# Minibinder mutations against a DUF1573 domain-containing protein

The target is a DUF1573 domain-containing protein from Alistipes.

Target sequence: MKRCWILLPLLLASCRGGGSDSRELMTANLSALETAVDMESRRVDGDDVLAFDEMVVDLGEVPLGESRTIRVEAENVAQKPVVVLEAYTSCDCTKVSFGKKPVRSGETIVFTVDFSADLAGTFFKKIAVRHSLSDKPVSFAIEGTVIKK

Starting binder sequence: QLLSYMKKMYLYFKEIGDEEFKDFFLVFINAYERDPKNVRDIKKLTKRYYEIYKKYEEYRKILEKLKYFLRQA

The two are predicted to dock like this:
Amino acid sequence: MKRCWILLPLLLASCRGGGSDSRELMTANLSALETAVDMESRRVDGDDVLAFDEMVVDLGEVPLGESRTIRVEAENVAQKPVVVLEAYTSCDCTKVSFGKKPVRSGETIVFTVDFSADLAGTFFKKIAVRHSLSDKPVSFAIEGTVIKK
Amino acid sequence: QLLSYMKKMYLYFKEIGDEEFKDFFLVFINAYERDPKNVRDIKKLTKRYYEIYKKYEEYRKILEKLKYFLRQA
């Protein structure tokens, strides 16, 4: 998953900059720049691809033995269509489903979260979402308190 | 070749106004450009769409050809 946009400047530099010295210096500098841009692009793509309406959804108090189904919406804020590949959680108590089709720029996708209140006490369950536009997952969470009776 | 087929299908679906399959192939092209040596996500999405659309002969044939090119990748 390497975007080699810097290769275009290298090609232009080799046509314009003249000499192998300029090409070697450009390559060394572009290697460091590529690393920084890759980190920045991944953060921006991952952070800016799906914008959740709520990053943490508070379910409040949930009686032990009960279940809750909630819907969490996210907007595709990227300039390209995106597909959700996977959604995963840390436990079987939280199951996530999602739309399988491409989501255009500016459109929304819904995550349906089914929570089973199997253990009393406070909970916080992160849902990590892998998508087609970068290697960095995005995430949201549910929280609340499972109460006896 | 996988990329040339995906681009051909993107343009075909764009011309006939099938926005969903146009966007589907654009997702494929974008994923391929991001990591051309790793087509696992493209394979996964192709299998997903095949199961949804295989009952329609024209989509099934297009997705079968995509699967063929993916095996060559």

All structures and outcomes described here are computed predictions that have not been tested by experiment.

## Val27Met

With Val27Met in the starting binder, the modelled interface deteriorates sharply. Val27, on helix 2, rests against target Pro81 and Val83. The mutant cannot be placed reliably, suggesting that methionine is too long for this site.

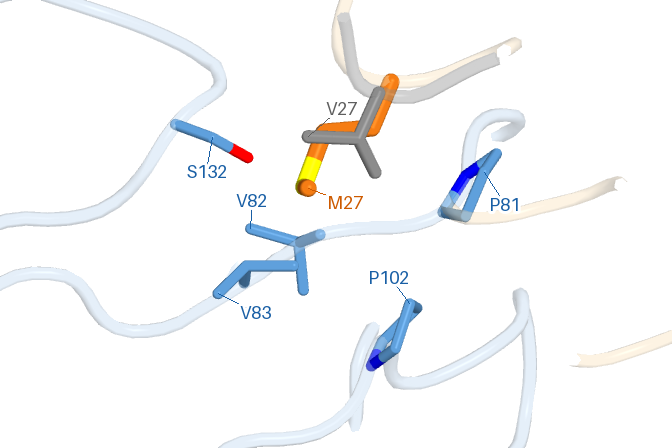
Val27Met superposed on the starting pose near target Pro81, Val83 and Pro102, with the old side chain gray, the new one orange and target residues blue. Throughout, dashed lines are the polar contacts of just the one model drawn; the text goes by what most predictions agree on, which may be fewer bonds.

## Asp23Arg + Lys44Arg

Asp23Arg + Lys44Arg also causes a large deterioration. Binder Asp23 and Lys44 originally form salt bridges with target Arg104 and Glu86, respectively. No dependable pose remains. Repulsion between Arg23 and target Arg104 is plausible, although neither mutation is tested alone.

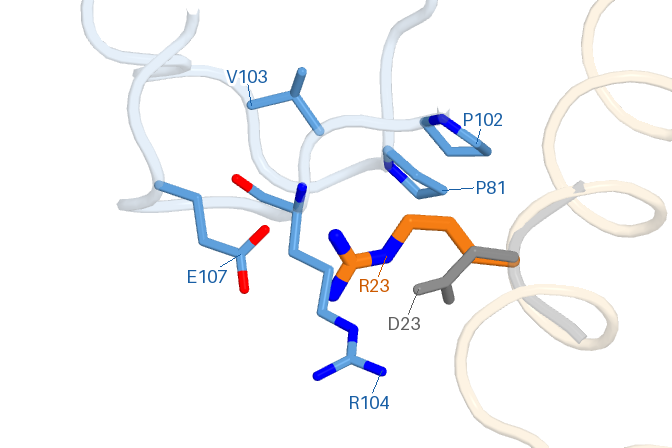
Asp23Arg superposed on the starting pose beside target Pro81, Pro102 and Arg104.

## Asp35Leu

The modelled interface deteriorates greatly with Asp35Leu. Asp35 lies in a binder loop and has no persistent target partner, so contacts do not explain why the mutant's placement becomes uncertain.

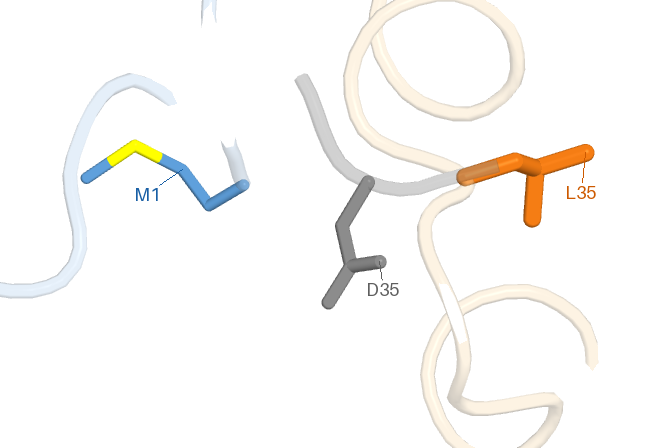
Asp35Leu superposed on the starting pose near target Met1.

## Arg34Lys + Tyr49Ser

A large deterioration follows Arg34Lys + Tyr49Ser. Binder Arg34 touches target Ser134 and pairs with target Asp135, while Tyr49, on helix 3, covers target Pro102. Lysine keeps the charge but offers fewer hydrogen bonds, and serine lacks the ring. Either loss could explain the absence of a reliable pose.

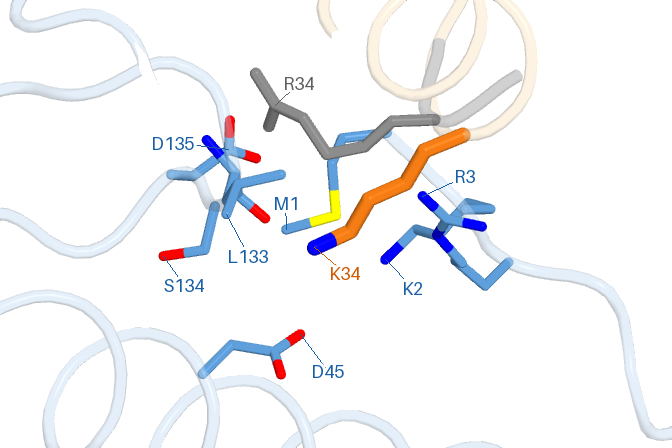
Arg34Lys superposed on the starting pose beside target Leu133, Ser134 and Asp135.

## Glu19Ala + Tyr53Trp

With Glu19Ala + Tyr53Trp, the modelled interface deteriorates severely. Alanine removes a salt bridge to target Arg104, and tryptophan enlarges a side chain that only grazes target Lys101. Either may account for the uncertain docking. The starting sequence remains the working design.

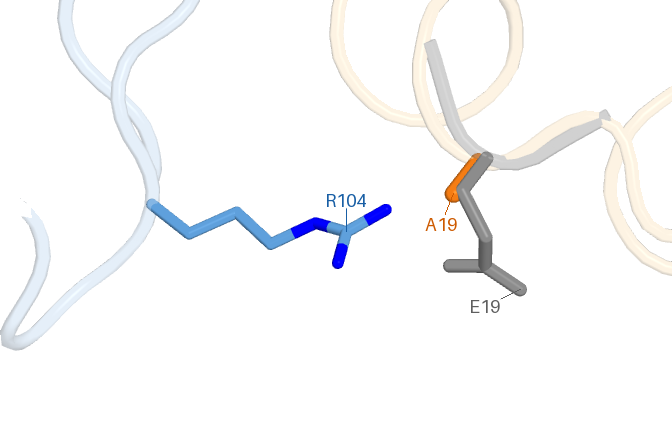
Glu19Ala superposed on the starting pose beside target Arg104.

## Ala31Met

With Ala31Met, the modelled interface improves greatly. Ala31, on helix 2, makes no lasting contact, whereas methionine reaches target Ser132 and probably fills unused space. This apparently outweighs two costs: binder Lys44 loses its salt bridge to target Glu86, and binder Asp35 approaches the similarly charged target Asp135. Met31 enters the working design.

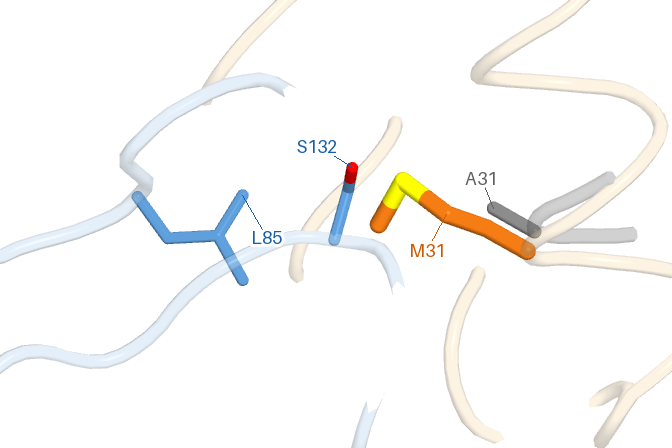
Ala31Met beside target Leu85 and Ser132.

## Leu11Asn

The modelled interface improves with Leu11Asn, which is also carried forward. Neither side chain at this helix 1 position consistently touches the target, so the contacts leave the gain unexplained.

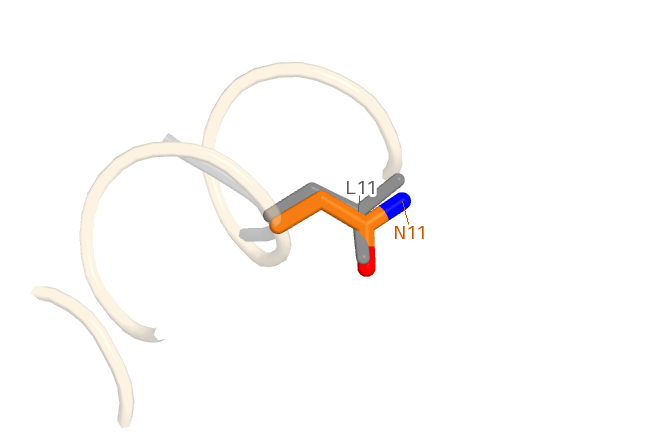
Leu11Asn, with no target residue near enough to draw.

## Leu26Arg

Leu26Arg produces a large deterioration. Both side chains lie against target Pro81, but the binder shifts and its Tyr49 loses a hydrogen bond to the backbone of target Lys100. A positive charge may be poorly suited to a surface bearing target Lys80 and Arg104.

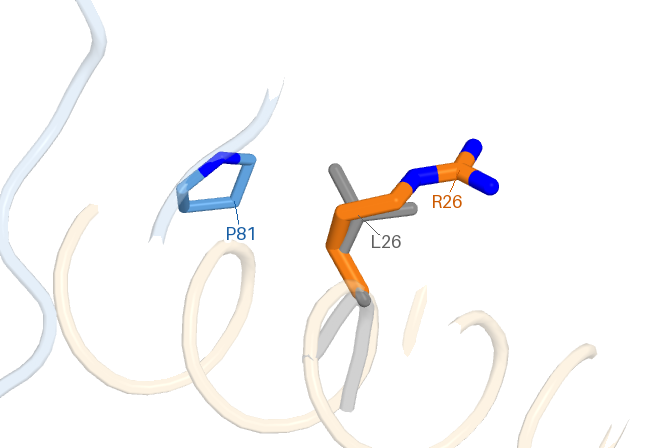
Leu26Arg beside target Pro81.

## Val27Ile

The modelled interface deteriorates sharply with Val27Ile. In the working design, Val27 touches target Pro81 and Pro102, and isoleucine adds target Val82 and Val83. However, binder Arg34 loses contact with target Leu133, and binder Tyr49 loses its backbone hydrogen bond. As with methionine here, extra bulk seems to disturb the surrounding fit.

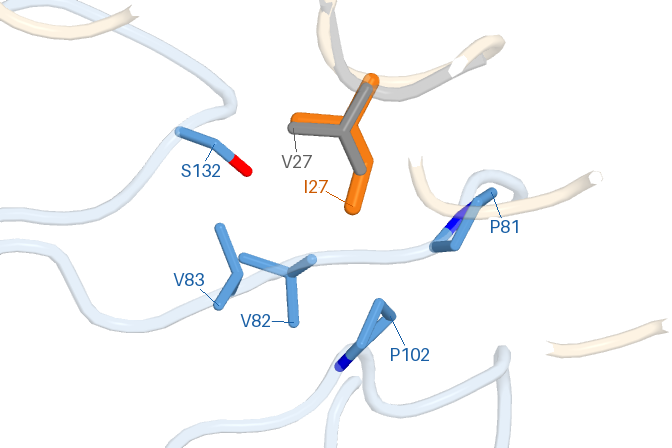
Val27Ile among target Pro81, Val82, Val83 and Pro102, with the earlier binder superposed on the new pose.

## Met31Leu + Arg34His

Met31Leu + Arg34His brings a large deterioration. Met31 touches target Leu85 and Ser132, but leucine keeps only the latter. Histidine replaces the salt bridge to target Asp135 with a hydrogen bond and gives up arginine's contacts with target Ser132, Leu133 and Ser134. Both replacements may be too short, though their effects are not separated.

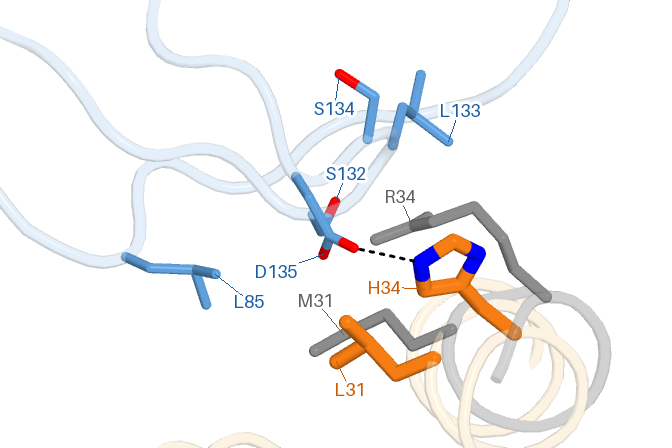
Met31Leu + Arg34His beside target Leu85 and Ser132 through Asp135.

## Leu26Met

With Leu26Met, the modelled interface deteriorates. Contact with target Pro81 persists, and binder Lys44 even regains its salt bridge to target Glu86, so the contacts offer no clear cause.

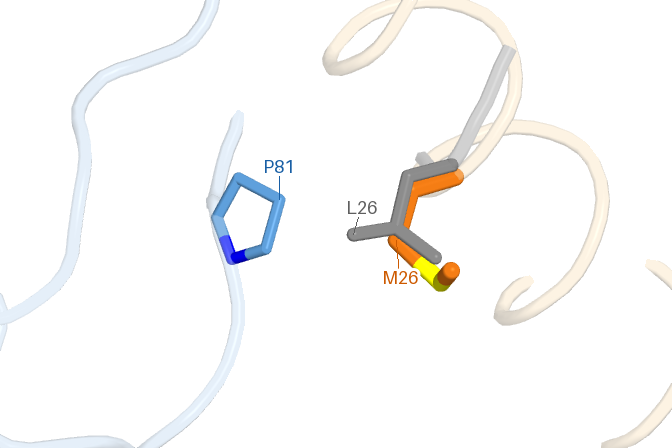
Leu26Met beside target Pro81.

## Leu26Phe + Asp41Asn

The modelled interface deteriorates greatly with Leu26Phe + Asp41Asn. Phenylalanine touches target Lys80 as well as Pro81. On helix 3, asparagine stays against target Leu85 but reduces the salt bridge with target Arg130 to a hydrogen bond. The lost charge, the bulky ring or both could be responsible.

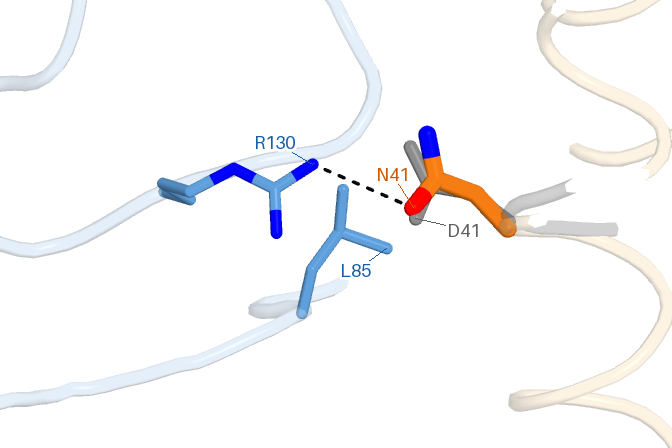
Asp41Asn beside target Leu85 and Arg130.

## Phe21Met + Arg48Ile

Phe21Met + Arg48Ile leads to a deterioration. Binder position 21 has no stable target contact in either form. Arg48, on helix 3, donates hydrogen bonds to the backbones of target Val84, Leu85 and Lys100, whereas isoleucine merely leans on that lysine. This is the likelier cause, although binder Glu19 also loses its salt bridge to target Arg104.

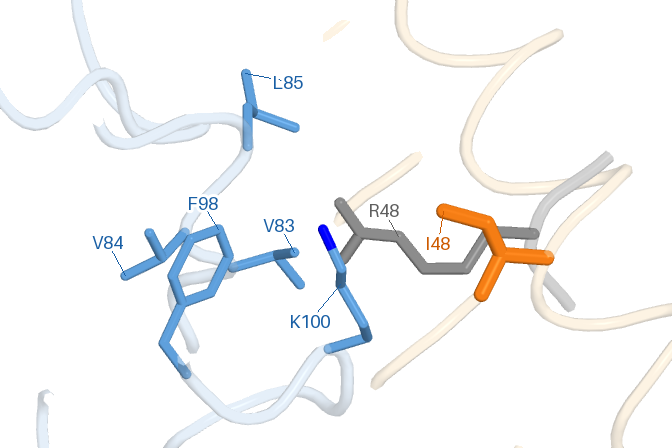
Arg48Ile beside target Val84, Leu85 and Lys100.

## Glu20Tyr + Arg34Leu

With Glu20Tyr + Arg34Leu, the modelled interface deteriorates severely. Binder Glu20 pairs with target Lys101, while binder Arg34 pairs with target Asp135 and bonds to the backbone of target Ser132. The uncharged replacements cannot form these salt bridges, which may be why no credible pose emerges.

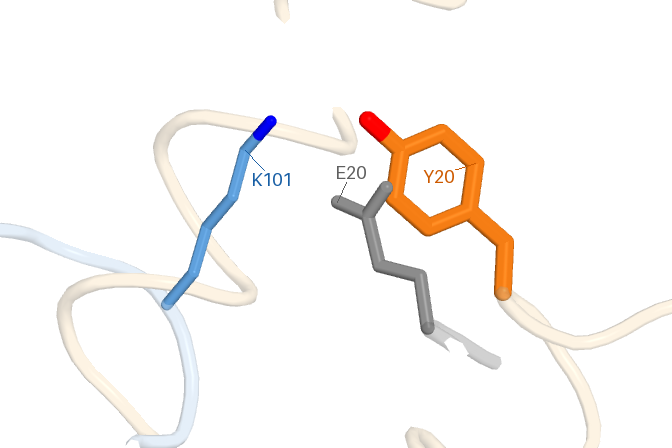
Glu20Tyr superposed on the working design's pose beside target Lys101.

## Leu26Glu + Ile52Glu

With Leu26Glu + Ile52Glu, the modelled interface improves. Glu26 preserves the contact with target Pro81. On helix 3, Glu52 forms a salt bridge to target Lys101, where isoleucine had no regular partner. Binder Asp23 and Tyr49 gain packing against target Arg104 and Lys101, respectively, and binder Lys44 again pairs with target Glu86. Added negative charge probably complements these basic loops, although neither mutation can be credited alone. Both join the working design.

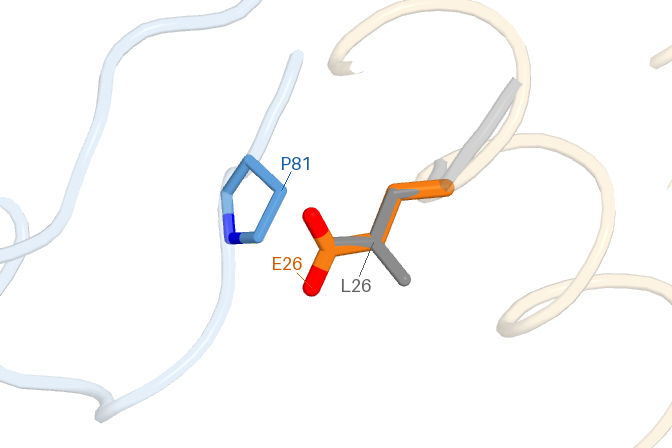
Leu26Glu beside target Pro81.

## Glu26Ile + Asp41Gln

A large deterioration accompanies Glu26Ile + Asp41Gln. The new side chains still touch target Pro81 and Leu85, respectively, but the salt bridge to target Arg130 disappears. The binder shifts, losing its pairing with target Glu86 and the packing of its Leu45 on target Val83. The result is consistent with a need for charge at position 41, but both mutants testing this also alter position 26.

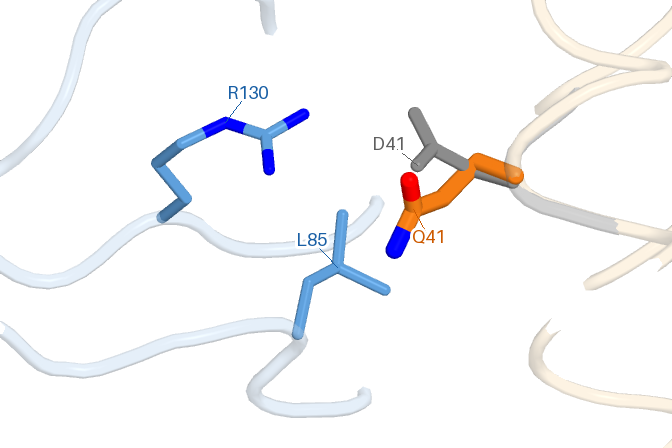
Asp41Gln beside target Leu85 and Arg130, with the earlier binder superposed on the new pose.

## Leu11Asn + Leu26Glu + Ala31Met + Ile52Glu

The best design in the series carries these four mutations, and its modelled interface is confidently predicted and greatly improved over the start.

Final binder sequence: QLLSYMKKMYNYFKEIGDEEFKDFFEVFINMYERDPKNVRDIKKLTKRYYEEYKKYEEYRKILEKLKYFLRQA

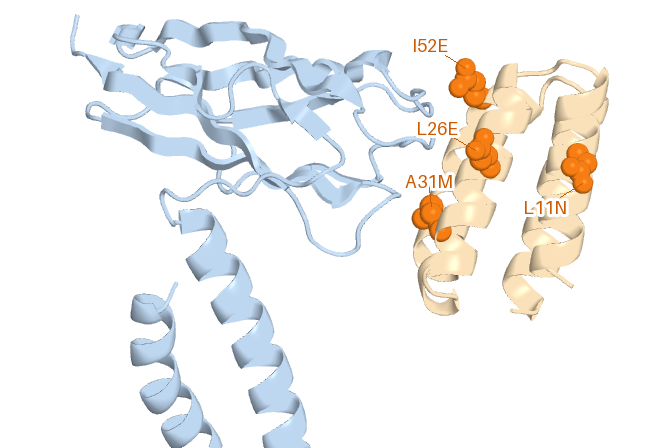
The final complex, with the target pale blue, the binder pale orange and side chains that differ from the start as orange spheres.

The predictions favor a binder whose helices 2 and 3 present a closely fitted nonpolar center. Val27 meets target Pro81 and Pro102, Leu45 meets target Val83 and Leu85, and the long Met31 reaches target Leu85 and Ser132.

Around this center, they favor acidic side chains facing the target's positive charges: Glu19 and Asp23 toward target Arg104, Glu20 and Glu52 toward target Lys101, and Asp41 toward target Arg130. Arginine appears to suit binder positions 34 and 48, and tyrosine position 49, all of which hydrogen-bond to the target backbone. These preferences rest on paired mutations and are less certain individually.

The predictions disfavor enlarging binder Val27, placing arginine or methionine at position 26, replacing Asp35 with leucine and, probably, removing the acidic partners of the target's basic residues. Extra contacts alone do not ensure stronger predicted binding, since Ile27 touches more of the target yet fares far worse than valine.